# Antibody mutations at an acidic surface of acyl carrier protein

The site on this bacterial acyl carrier protein poses a mixed chemical problem: exposed hydrophobic side chains lie among aspartates and glutamates, so an antibody Fv that covers the former must also accommodate the latter. All structures and outcomes here come from computational prediction, not from experiment.

Target sequence: MADTLERVKALFIEKLEIKAEALTPEATLESLGLDSLDKIEFVFTLEDEFKISFPERKIELNTVQDVINIIDKLIAEKQAKA

Starting Fv: VH: QVQLVQSGAEVKKPGSSVKVSCKASGGTFSTSLISWVRQAPGQGLEWMGWIFPSRGFTNYAQKFQGRVIITADESSNTAYMELNSLKSEDTAVYYCAKISRSPRSSGSYSSSSRLEIWGQGTMVTVSS VL: DIVLTQTPLSLPVSLGDQASISCRSSQSVLAGNGNNVLHWYLQKPGQSPKLLIYKISILNSGVPDRFSGSGSGTDFTLKISRVEAEDLGVYFCSQRDEDLSTTFGAGTKLELK

In silico complex, binder last:
């Protein structure tokens, strides 16, 4: 969702200090400087922000777009259960 | 100043259990990865597992699966590693290590630095 | 399983020498799937290990710039431009997987001739 994109970008900028111009949909998390630990810590941040739970410890997030897609999916799943 | 202080040395009999504590001070605990690593005398380092205290989320090395239990108590900023069914080859120094980013005063994380602190180690001797 | 092979196992030096320590991984560290998870630790005599270099080449806070890390694929190198007495000890490479599981090399002892 459009709200999801802007909120996720804000977290990348505020928590990881990534410049807004680098946050393209195709940008890989590795190209933004995130290693496996950075990814796990960022997932916890996303869970807190969106009140969602990621299903696995091994989080297969490659690009910025992948992050947005998974969050939108999890929000939709949470709303369907409510 | 971030520190990890571990419990004191222990002597155990084969077949018994040991529980080593690791108390964090001077930093964040809940948003940190706490790892346990051991070193047998004259040997290299061997990873045992980790915990994220804020989630109680753990991962154990296959070698220790079923024998190791790693827990955390956020109220006391303390992590624990319990190793069951001890054998003489479990004689080692056991370390905890904390990995986190340096928080900024604004509450954000610094992307340019990583804080990794090791405890002083706990000698566990298993002998009959 | 990943195996990390360090060479040499012992490296005798004089103070002021350059030093070079090699770590070879049995599996490639691929870009976009866990590259930058190769780390270096120093364990000084009687002390706990300390992180020196993470993500192949990034110096941890407080580590002097005489240390450097490099490499790609399966081959990684730690270099010290001018060895000082406080640099003596055992150097370990480690590789951290996507699930943050960890493998250590056997270590390289940097010692005086």
């Amino acid at each position: 969702m459009a709200d999801t994109l802007e909120r996720v970008k804000a977290l990348f900028i505020e928590k990881l200090e990534i410049k807004a111009e680098a946050l393209t949909p195709e940008a890989t998390l590795e190209s933004l400087g995130l290693d496996s630990l950075d990814k796990i810590e960022f997932v916890f941040t996303l869970e807190d922000e969106f009140k969602i739970s990621f299903p696995e410890r091994k989080i297969e997030l490659n690009t910025v777009q992948d992050v947005i897609n998974i969050i939108d999916k999890l929000i939709a799943e949470k709303q369907a259960k409510a | 100043q971030v520190q990890l202080v571990q419990s004191g040395a222990e002597v155990k009999k084969p077949g018994s259990s040991v529980k080593v504590s690791c108390k964090a001070s001077g930093g964040t605990f809940s948003t940190s990865l706490i790892s346990w690593v051991r070193q047998a005398p004259g040997q290299g380092l061997e990873w045992m597992g980790w915990i994220f205290p804020s989630r109680g989320f753990t991962n154990y090395a296959q070698k220790f699966q079923g024998r190791v239990i790693i827990t955390a108590d956020e109220s006391s900023n303390t992590a624990y590693m319990e190793l069951n069914s001890l054998k003489s080859e479990d004689t080692a120094v056991y370390y905890c290590a904390k990995i986190s980013r340096s928080p900024r005063s604004s509450g954000s994380y610094s992307s340019s630095s990583r804080l990794e602190i090791w405890g002083q180690g706990t000698m566990v001797t298993v002998s009959s | 399983d990943i195996v990390l092979t360090q060479t040499p196992l012992s490296l005798p030096v004089s103070l002021g020498d350059q030093a070079s320590i090699s770590c070879r991984s049995s599996q490639s560290v691929l870009a976009g799937n866990g590259n930058n998870v190769l780390h270096w630790y120093l364990q000084k005599p009687g002390q706990s290990p300390k992180l020196l270099i993470y993500k192949i080449s990034i110096l941890n806070s407080g580590v002097p710039d005489r240390f450097s890390g490099s490499g790609s694929g399966t081959d990684f190198t730690l270099k010290i431009s001018r060895v000082e007495a406080e640099d003596l000890g055992v150097y370990f490479c480690s590789q951290r997987d996507e699930d943050l599981s960890t493998t250590f090399g056997a270590g390289t002892k940097l010692e005086l001739k």

Numbering is sequential along each chain. In the starting model, heavy-chain Leu33, Phe52 and Ile99 and light-chain Leu100 surround target Leu37, while heavy-chain arginines pair with nearby carboxylates. Each design is made from, and compared with, the reference, meaning the best design so far.

## Design 1

Glutamate in place of heavy-chain Trp50, valine in place of heavy-chain Ser111 and glutamine in place of light-chain Asp99 give a large predicted loss. In the reference, Trp50 grazes target Arg57, Ser111 grazes target Leu16 and Glu17, and Asp99 rests against target Lys58. The mutant cannot be placed reliably, so its contacts are unknown. Exchanging a large aromatic for a charge may disturb the antibody's own packing, but the three effects cannot be separated.

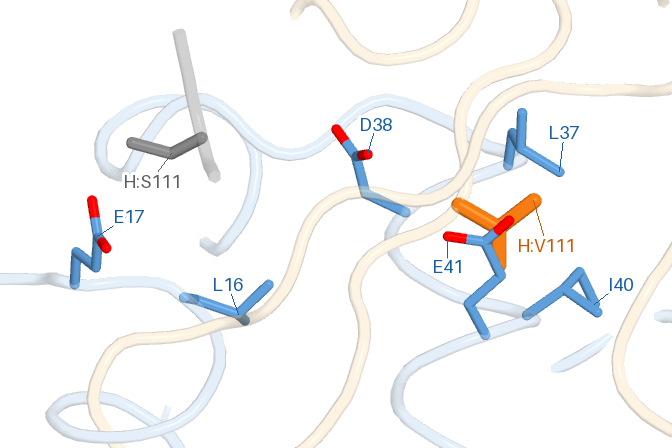
Valine in place of heavy-chain Ser111, overlaid on the reference pose near target Leu16, Glu17 and Asp38, with the old side chain gray, the new one orange and target residues blue. Here and below, any dashes link polar atoms that lie close in one sampled model; some don't hold up in repeat predictions, and the text doesn't count them.

## Design 2

Tyrosine in place of heavy-chain Phe52, tryptophan in place of heavy-chain Thr58 and asparagine in place of heavy-chain Arg101 lead to a predicted loss. In the reference, Phe52 covers target Leu37, Ile40 and Phe44, Thr58 skims target Arg57, and Arg101 forms a salt bridge with target Asp38. No dependable binding geometry emerges for the mutant. Either the added ring hydroxyl or the missing positive charge could contribute, as could the bulky tryptophan.

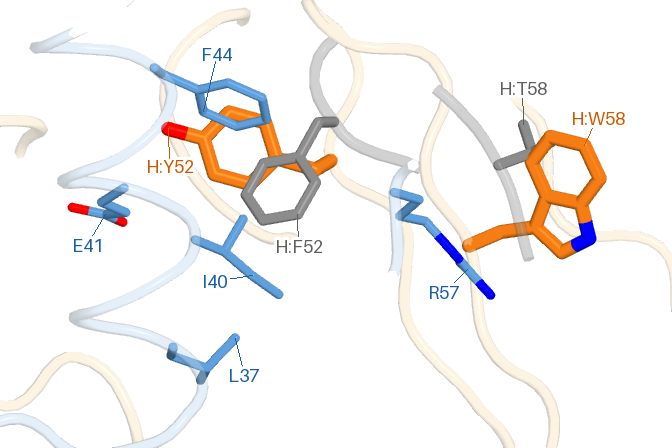
Tyrosine in place of heavy-chain Phe52 and tryptophan in place of heavy-chain Thr58, with target Leu37, Ile40, Phe44 and Arg57.

## Design 3

Asparagine in place of Gly34, leucine in place of Asn36 and isoleucine in place of Val37, all in light-chain CDR-L1, produce a predicted gain. None of the original residues holds a lasting contact. Asn34 now hydrogen-bonds to the backbone of target Glu30 and Leu34 and lies along the loop from Gly33 to Asp35. Heavy-chain Arg104 also gains a backbone hydrogen bond with target Glu17.

A small amide suits exposed backbone, although the other two mutations, which still make no lasting contact, may help by shaping CDR-L1. All three are carried into the new reference.

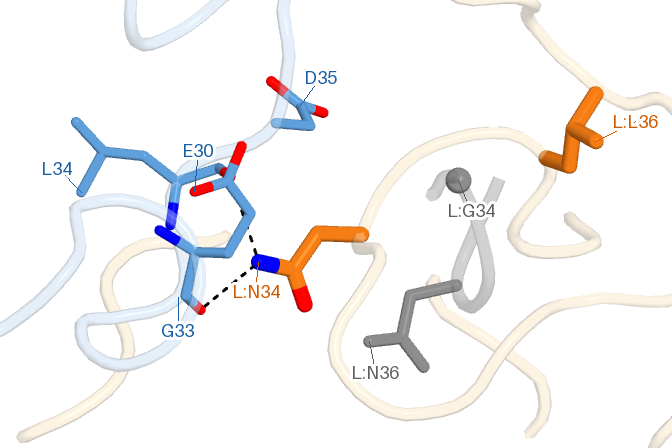
Asparagine in place of light-chain Gly34 and leucine in place of light-chain Asn36, with the earlier binder overlaid on the new pose beside target Glu30, Gly33, Leu34 and Asp35.

## Design 4

With proline in place of heavy-chain Ser111, the result is a predicted loss. The CDR-H3 serine only brushes target Leu16 and Leu32, whereas proline sits against target Gly33. Light-chain Lys55 gains contact with target Asp35, but light-chain Asn34 loses its contact with Gly33. Proline restricts the backbone and has neither an amide hydrogen nor a hydroxyl, which may suit this polar stretch poorly.

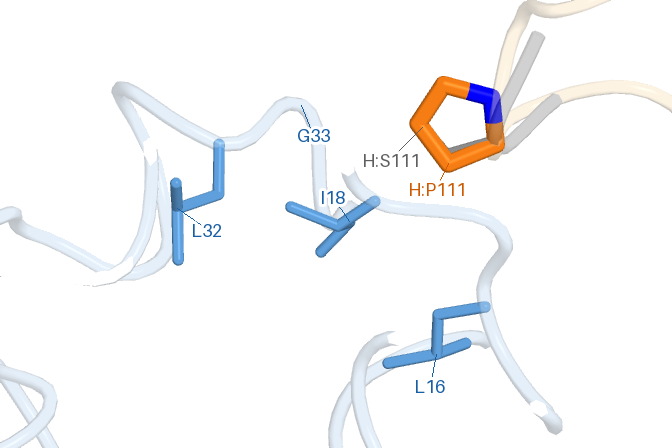
Proline in place of heavy-chain Ser111, with target Leu16, Ile18, Leu32 and Gly33.

## Design 5

Leucine in place of heavy-chain Phe57, serine in place of heavy-chain Tyr109 and glutamate in place of light-chain Thr102 yield a predicted gain. Phe57 lies against target Phe44 and Arg57, while the smaller leucine just reaches Phe44. Ser109 grazes target Gly33, where tyrosine had no persistent contact, and light-chain position 102 engages the target in neither form.

The Fv settles differently. Heavy-chain Arg101 gives up target Leu16 and gains a salt bridge with Glu41, and heavy-chain Arg104 gains hydrogen bonds to the backbone of target Leu16 and Gly33. Heavy-chain Arg114 loses its salt bridge with target Asp35. The benefit plausibly comes from this repositioning, though no single mutation can be credited. This design becomes the reference.

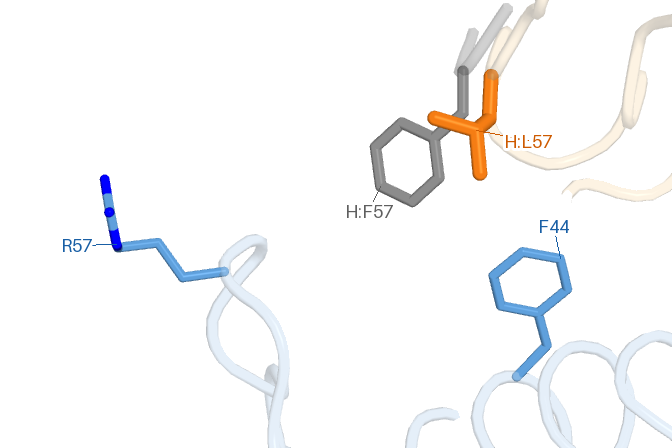
Leucine in place of heavy-chain Phe57, with target Phe44 and Arg57.

## Design 6

A design with methionine in place of heavy-chain Arg104, leucine in place of light-chain Arg96 and histidine in place of light-chain Glu98 shows a large predicted loss. In the reference, Arg104 hydrogen-bonds with target Leu16, Glu17 and Gly33 and pairs with Asp38, and Arg96 pairs with target Asp35. Neither hydrophobic replacement holds a contact. Glu98 has a backbone hydrogen bond with target Ser36, which histidine merely brushes.

The Fv moves, and heavy-chain Ser111 loses its hydrogen bond to target Asp35. Taking charged partners away from these carboxylates is a likely cost.

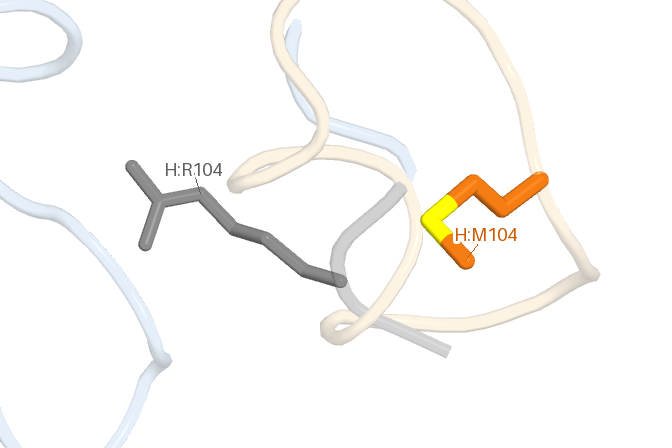
Methionine in place of heavy-chain Arg104, with the earlier binder overlaid on the new pose and no target residue near enough to draw.

## Design 7

Threonine in place of Ile99, lysine in place of Arg104 and arginine in place of Gly107, all in heavy-chain CDR-H3, bring a large predicted loss. Threonine keeps little of isoleucine's contact with target Leu37. Lysine retains the backbone hydrogen bond with target Glu17 but none of arginine's bonds to Leu16, Gly33 or Asp38. Arg107 takes over Leu16 and Asp38, which glycine did not engage, yet light-chain Arg96 and heavy-chain Ser113 lose their bonds to target Asp35.

Extra positive charge is thus not sufficient here. Its placement and the hydrophobic cover on Leu37 may both matter.

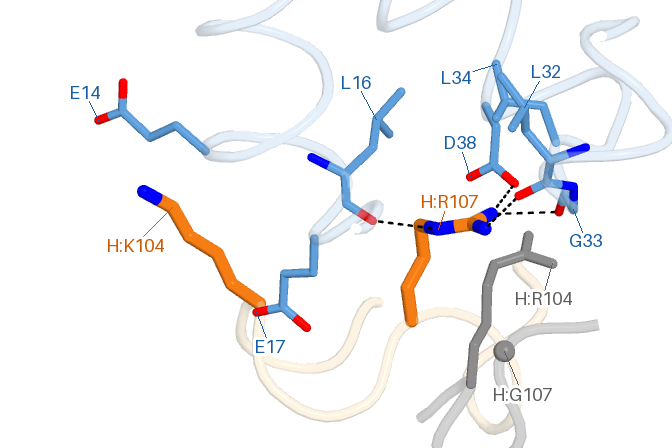
Lysine in place of heavy-chain Arg104 and arginine in place of heavy-chain Gly107, with the earlier binder overlaid on the new pose near target Leu16, Glu17, Gly33 and Asp38.

## Design 8

Glutamate in place of heavy-chain Ser109 gives a predicted gain. Serine lightly touches target Gly33, and glutamate touches Leu32 and Gly33 just as loosely. These contacts do not explain the result, although an effect on the arginine-rich CDR-H3 loop itself is conceivable. Glu109 joins the reference.

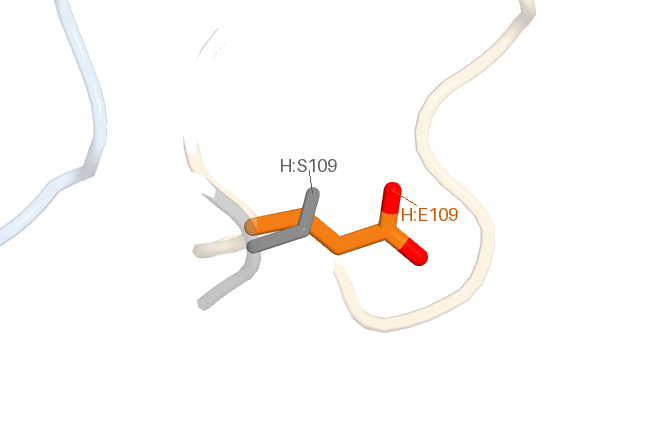
Glutamate in place of heavy-chain Ser109, with no target residue near enough to draw.

## Design 9

Histidine in place of heavy-chain Arg104, glutamine in place of light-chain Asn34 and asparagine in place of light-chain Arg96 result in a large predicted loss. In the reference, Arg104 and Asn34 bond to the target backbone, while Arg104 and Arg96 pair with target Asp38 and Asp35, respectively. The mutant's placement is too uncertain to assign contacts. Histidine and asparagine lack arginine's reach and dependable charge, and glutamine extends the amide by a methylene, so several polar anchors may be disturbed together.

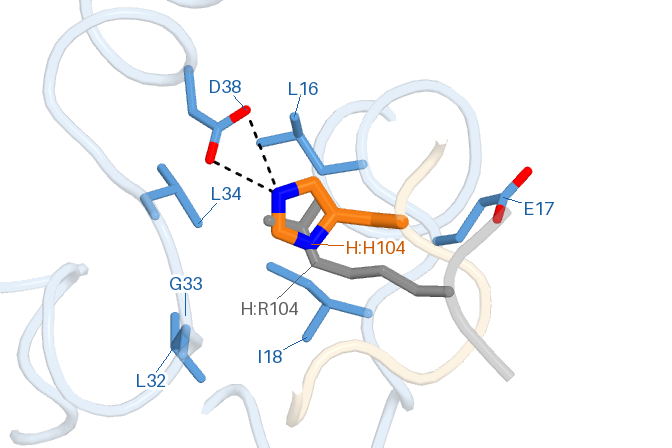
Histidine in place of heavy-chain Arg104, with target Leu16, Glu17, Gly33 and Asp38.

## Design 10

Proline in place of heavy-chain Ser111, now on the current reference, gives a predicted loss. Here serine makes a backbone-to-backbone hydrogen bond with target Gly33 and also bonds to Asp35, whereas proline has no lasting contact. As the Fv repositions, heavy-chain Ile99 leaves target Leu37 and heavy-chain Arg101 leaves target Glu41. A new salt bridge between heavy-chain Arg104 and target Glu17 does not compensate. Since proline also costs in design 4, where serine lacks these bonds, its constraint on the loop is probably part of the reason.

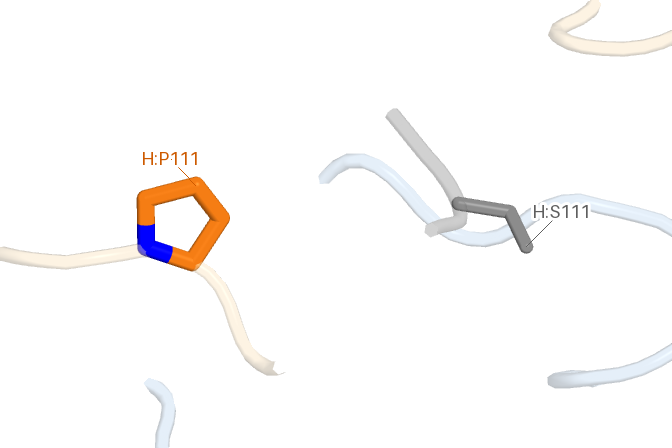
Proline in place of heavy-chain Ser111, with the earlier binder overlaid on the new pose and no target residue near enough to draw.

## Design 11

For tyrosine in place of heavy-chain Arg101, the outcome is a large predicted loss. Arginine forms salt bridges with target Asp38 and Glu41, which the neutral ring only skims. The Fv changes position, and heavy-chain Arg104 loses its bonds to target Leu16, Gly33 and Asp38, although light-chain Lys55 picks up Asp38. This single mutation suggests that Arg101 both balances the acidic pair and holds the neighboring loop in register, consistent with design 2.

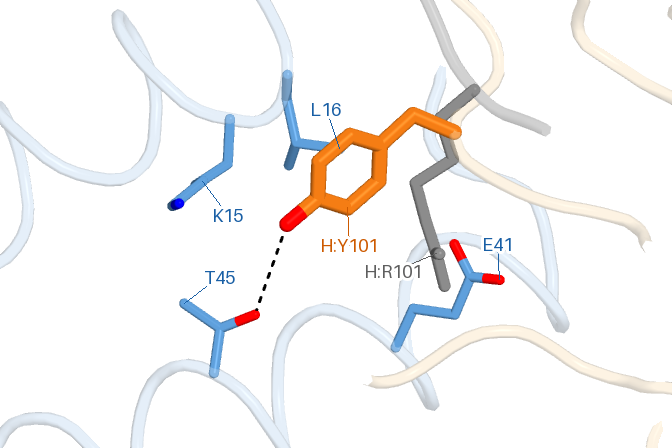
Tyrosine in place of heavy-chain Arg101, with the earlier binder overlaid on the new pose near target Lys15, Leu16, Glu41 and Thr45.

## Design 12

Tyrosine in place of heavy-chain Ser106 leads to a predicted loss. The CDR-H3 serine grazes target Lys19, and the larger ring finds no stable partner. Light-chain Asn34 adds hydrogen bonds with target Glu30, but light-chain Leu100 loses contact with target Ile40. The effect therefore appears indirect.

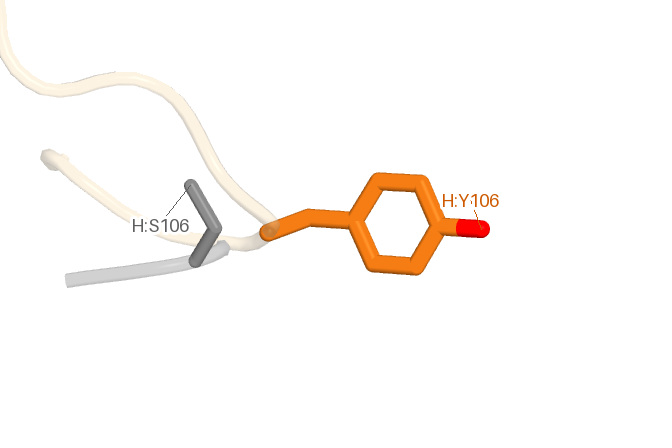
Tyrosine in place of heavy-chain Ser106, with the earlier binder overlaid on the new pose and no target residue near enough to draw.

## Design 13

Tyrosine in place of heavy-chain Phe52, alanine in place of heavy-chain Arg114 and aspartate in place of light-chain Asn35 together give a predicted loss. Tyrosine keeps phenylalanine's contacts with target Glu41 and Phe44 but loses Leu37 and Ile40. Position 114 has no lasting contact either way. The light-chain aspartate preserves asparagine's hydrogen bonds to target Ser36 but brings a negative charge close to target Asp35, from which heavy-chain Ser111 detaches. Charge repulsion and reduced hydrophobic contact are both plausible causes.

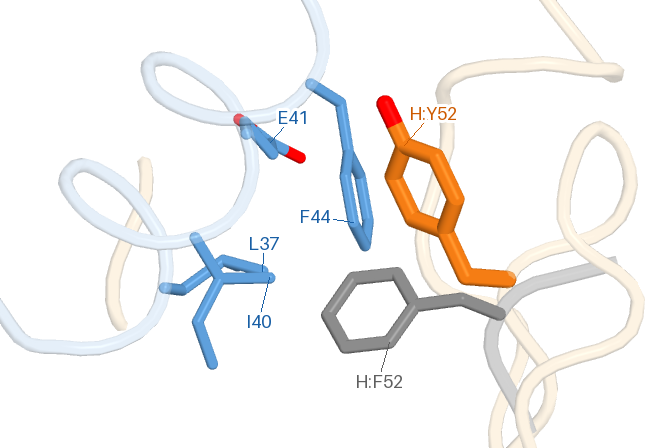
Tyrosine in place of heavy-chain Phe52, with target Leu37, Ile40, Glu41 and Phe44.

## Design 14

Glycine in place of heavy-chain Ser106 produces a predicted loss. Serine brushes target Lys19, and glycine brushes both Glu17 and Lys19, so the contacts offer little explanation. With both a larger and a smaller residue disfavored, serine may help set the loop's conformation.

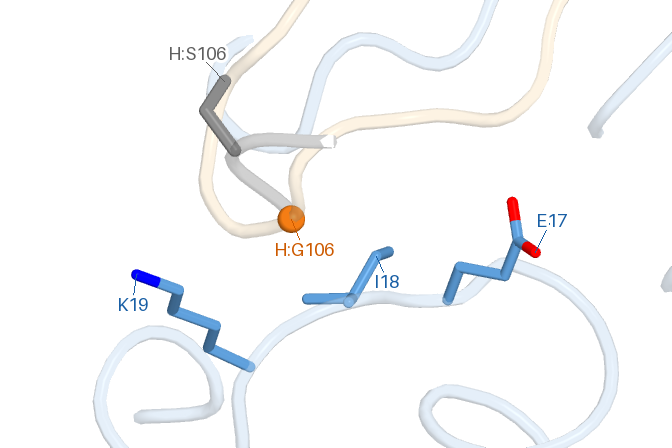
Glycine in place of heavy-chain Ser106, with target Glu17, Ile18 and Lys19.

## Design 15

Asparagine in place of heavy-chain Thr31, leucine in place of light-chain Asn35 and phenylalanine in place of light-chain Leu100 give a large predicted loss. In the reference, Thr31 just reaches target Glu41, Asn35 hydrogen-bonds to target Ser36, and Leu100 fits against target Ser36, Leu37 and Ile40. Modelling finds no reliable arrangement for the mutant. Leucine cannot reproduce the amide's hydrogen bonds and phenylalanine may crowd the helix, but neither effect is isolated.

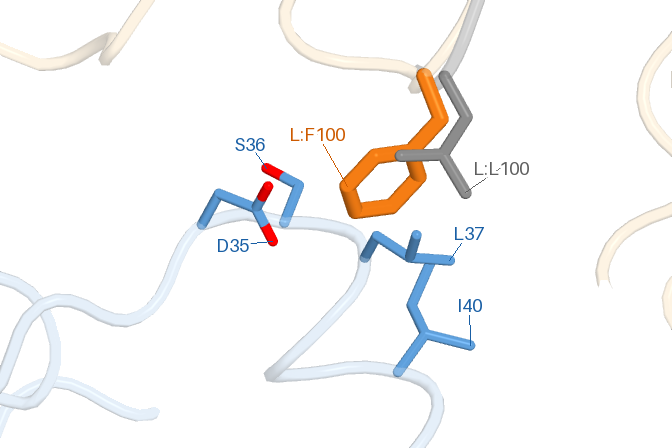
Phenylalanine in place of light-chain Leu100, overlaid on the reference pose beside target Asp35, Ser36, Leu37 and Ile40.

## Overall result

Design 8 is the best overall, with a large predicted gain over the starting Fv and a confidently modelled interface. It carries heavy-chain Leu57 and Glu109 and light-chain Asn34, Leu36, Ile37 and Glu102.

Final Fv: VH: QVQLVQSGAEVKKPGSSVKVSCKASGGTFSTSLISWVRQAPGQGLEWMGWIFPSRGLTNYAQKFQGRVIITADESSNTAYMELNSLKSEDTAVYYCAKISRSPRSSGSESSSSRLEIWGQGTMVTVSS VL: DIVLTQTPLSLPVSLGDQASISCRSSQSVLAGNNNLILHWYLQKPGQSPKLLIYKISILNSGVPDRFSGSGSGTDFTLKISRVEAEDLGVYFCSQRDEDLSETFGAGTKLELK

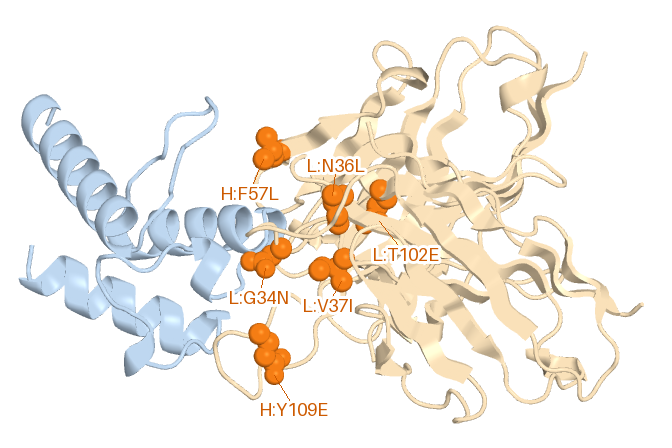
The final complex, with the target pale blue, the Fv pale orange and side chains that differ from the start as orange spheres.

## What this target wants from a binder

The predictions favor hydrophobic cover on target Leu37, Ile40 and Phe44, supplied by heavy-chain Leu33, Phe52 and Ile99 and light-chain Leu100. Around this patch they favor well-placed arginines: heavy-chain Arg101 for target Asp38 and Glu41, heavy-chain Arg104 for Asp38 and nearby backbone, and light-chain Arg96 for target Asp35. Heavy-chain Arg55 pairs with target Glu47 and Asp48 but is never varied. Target residues Glu30 to Ser36 suit small hydrogen-bonding side chains, namely light-chain Asn34 and Asn35 and heavy-chain Ser111.

Single mutations argue against tyrosine at heavy-chain 101, proline at 111, and tyrosine or glycine at 106. Combined mutations argue less firmly against replacing heavy-chain Arg104 or light-chain Arg96, adding polarity over target Leu37, or placing a carboxylate beside target Asp35. Negative charge is not disfavored everywhere, since glutamate at the loosely contacting heavy-chain position 109 gives a predicted gain.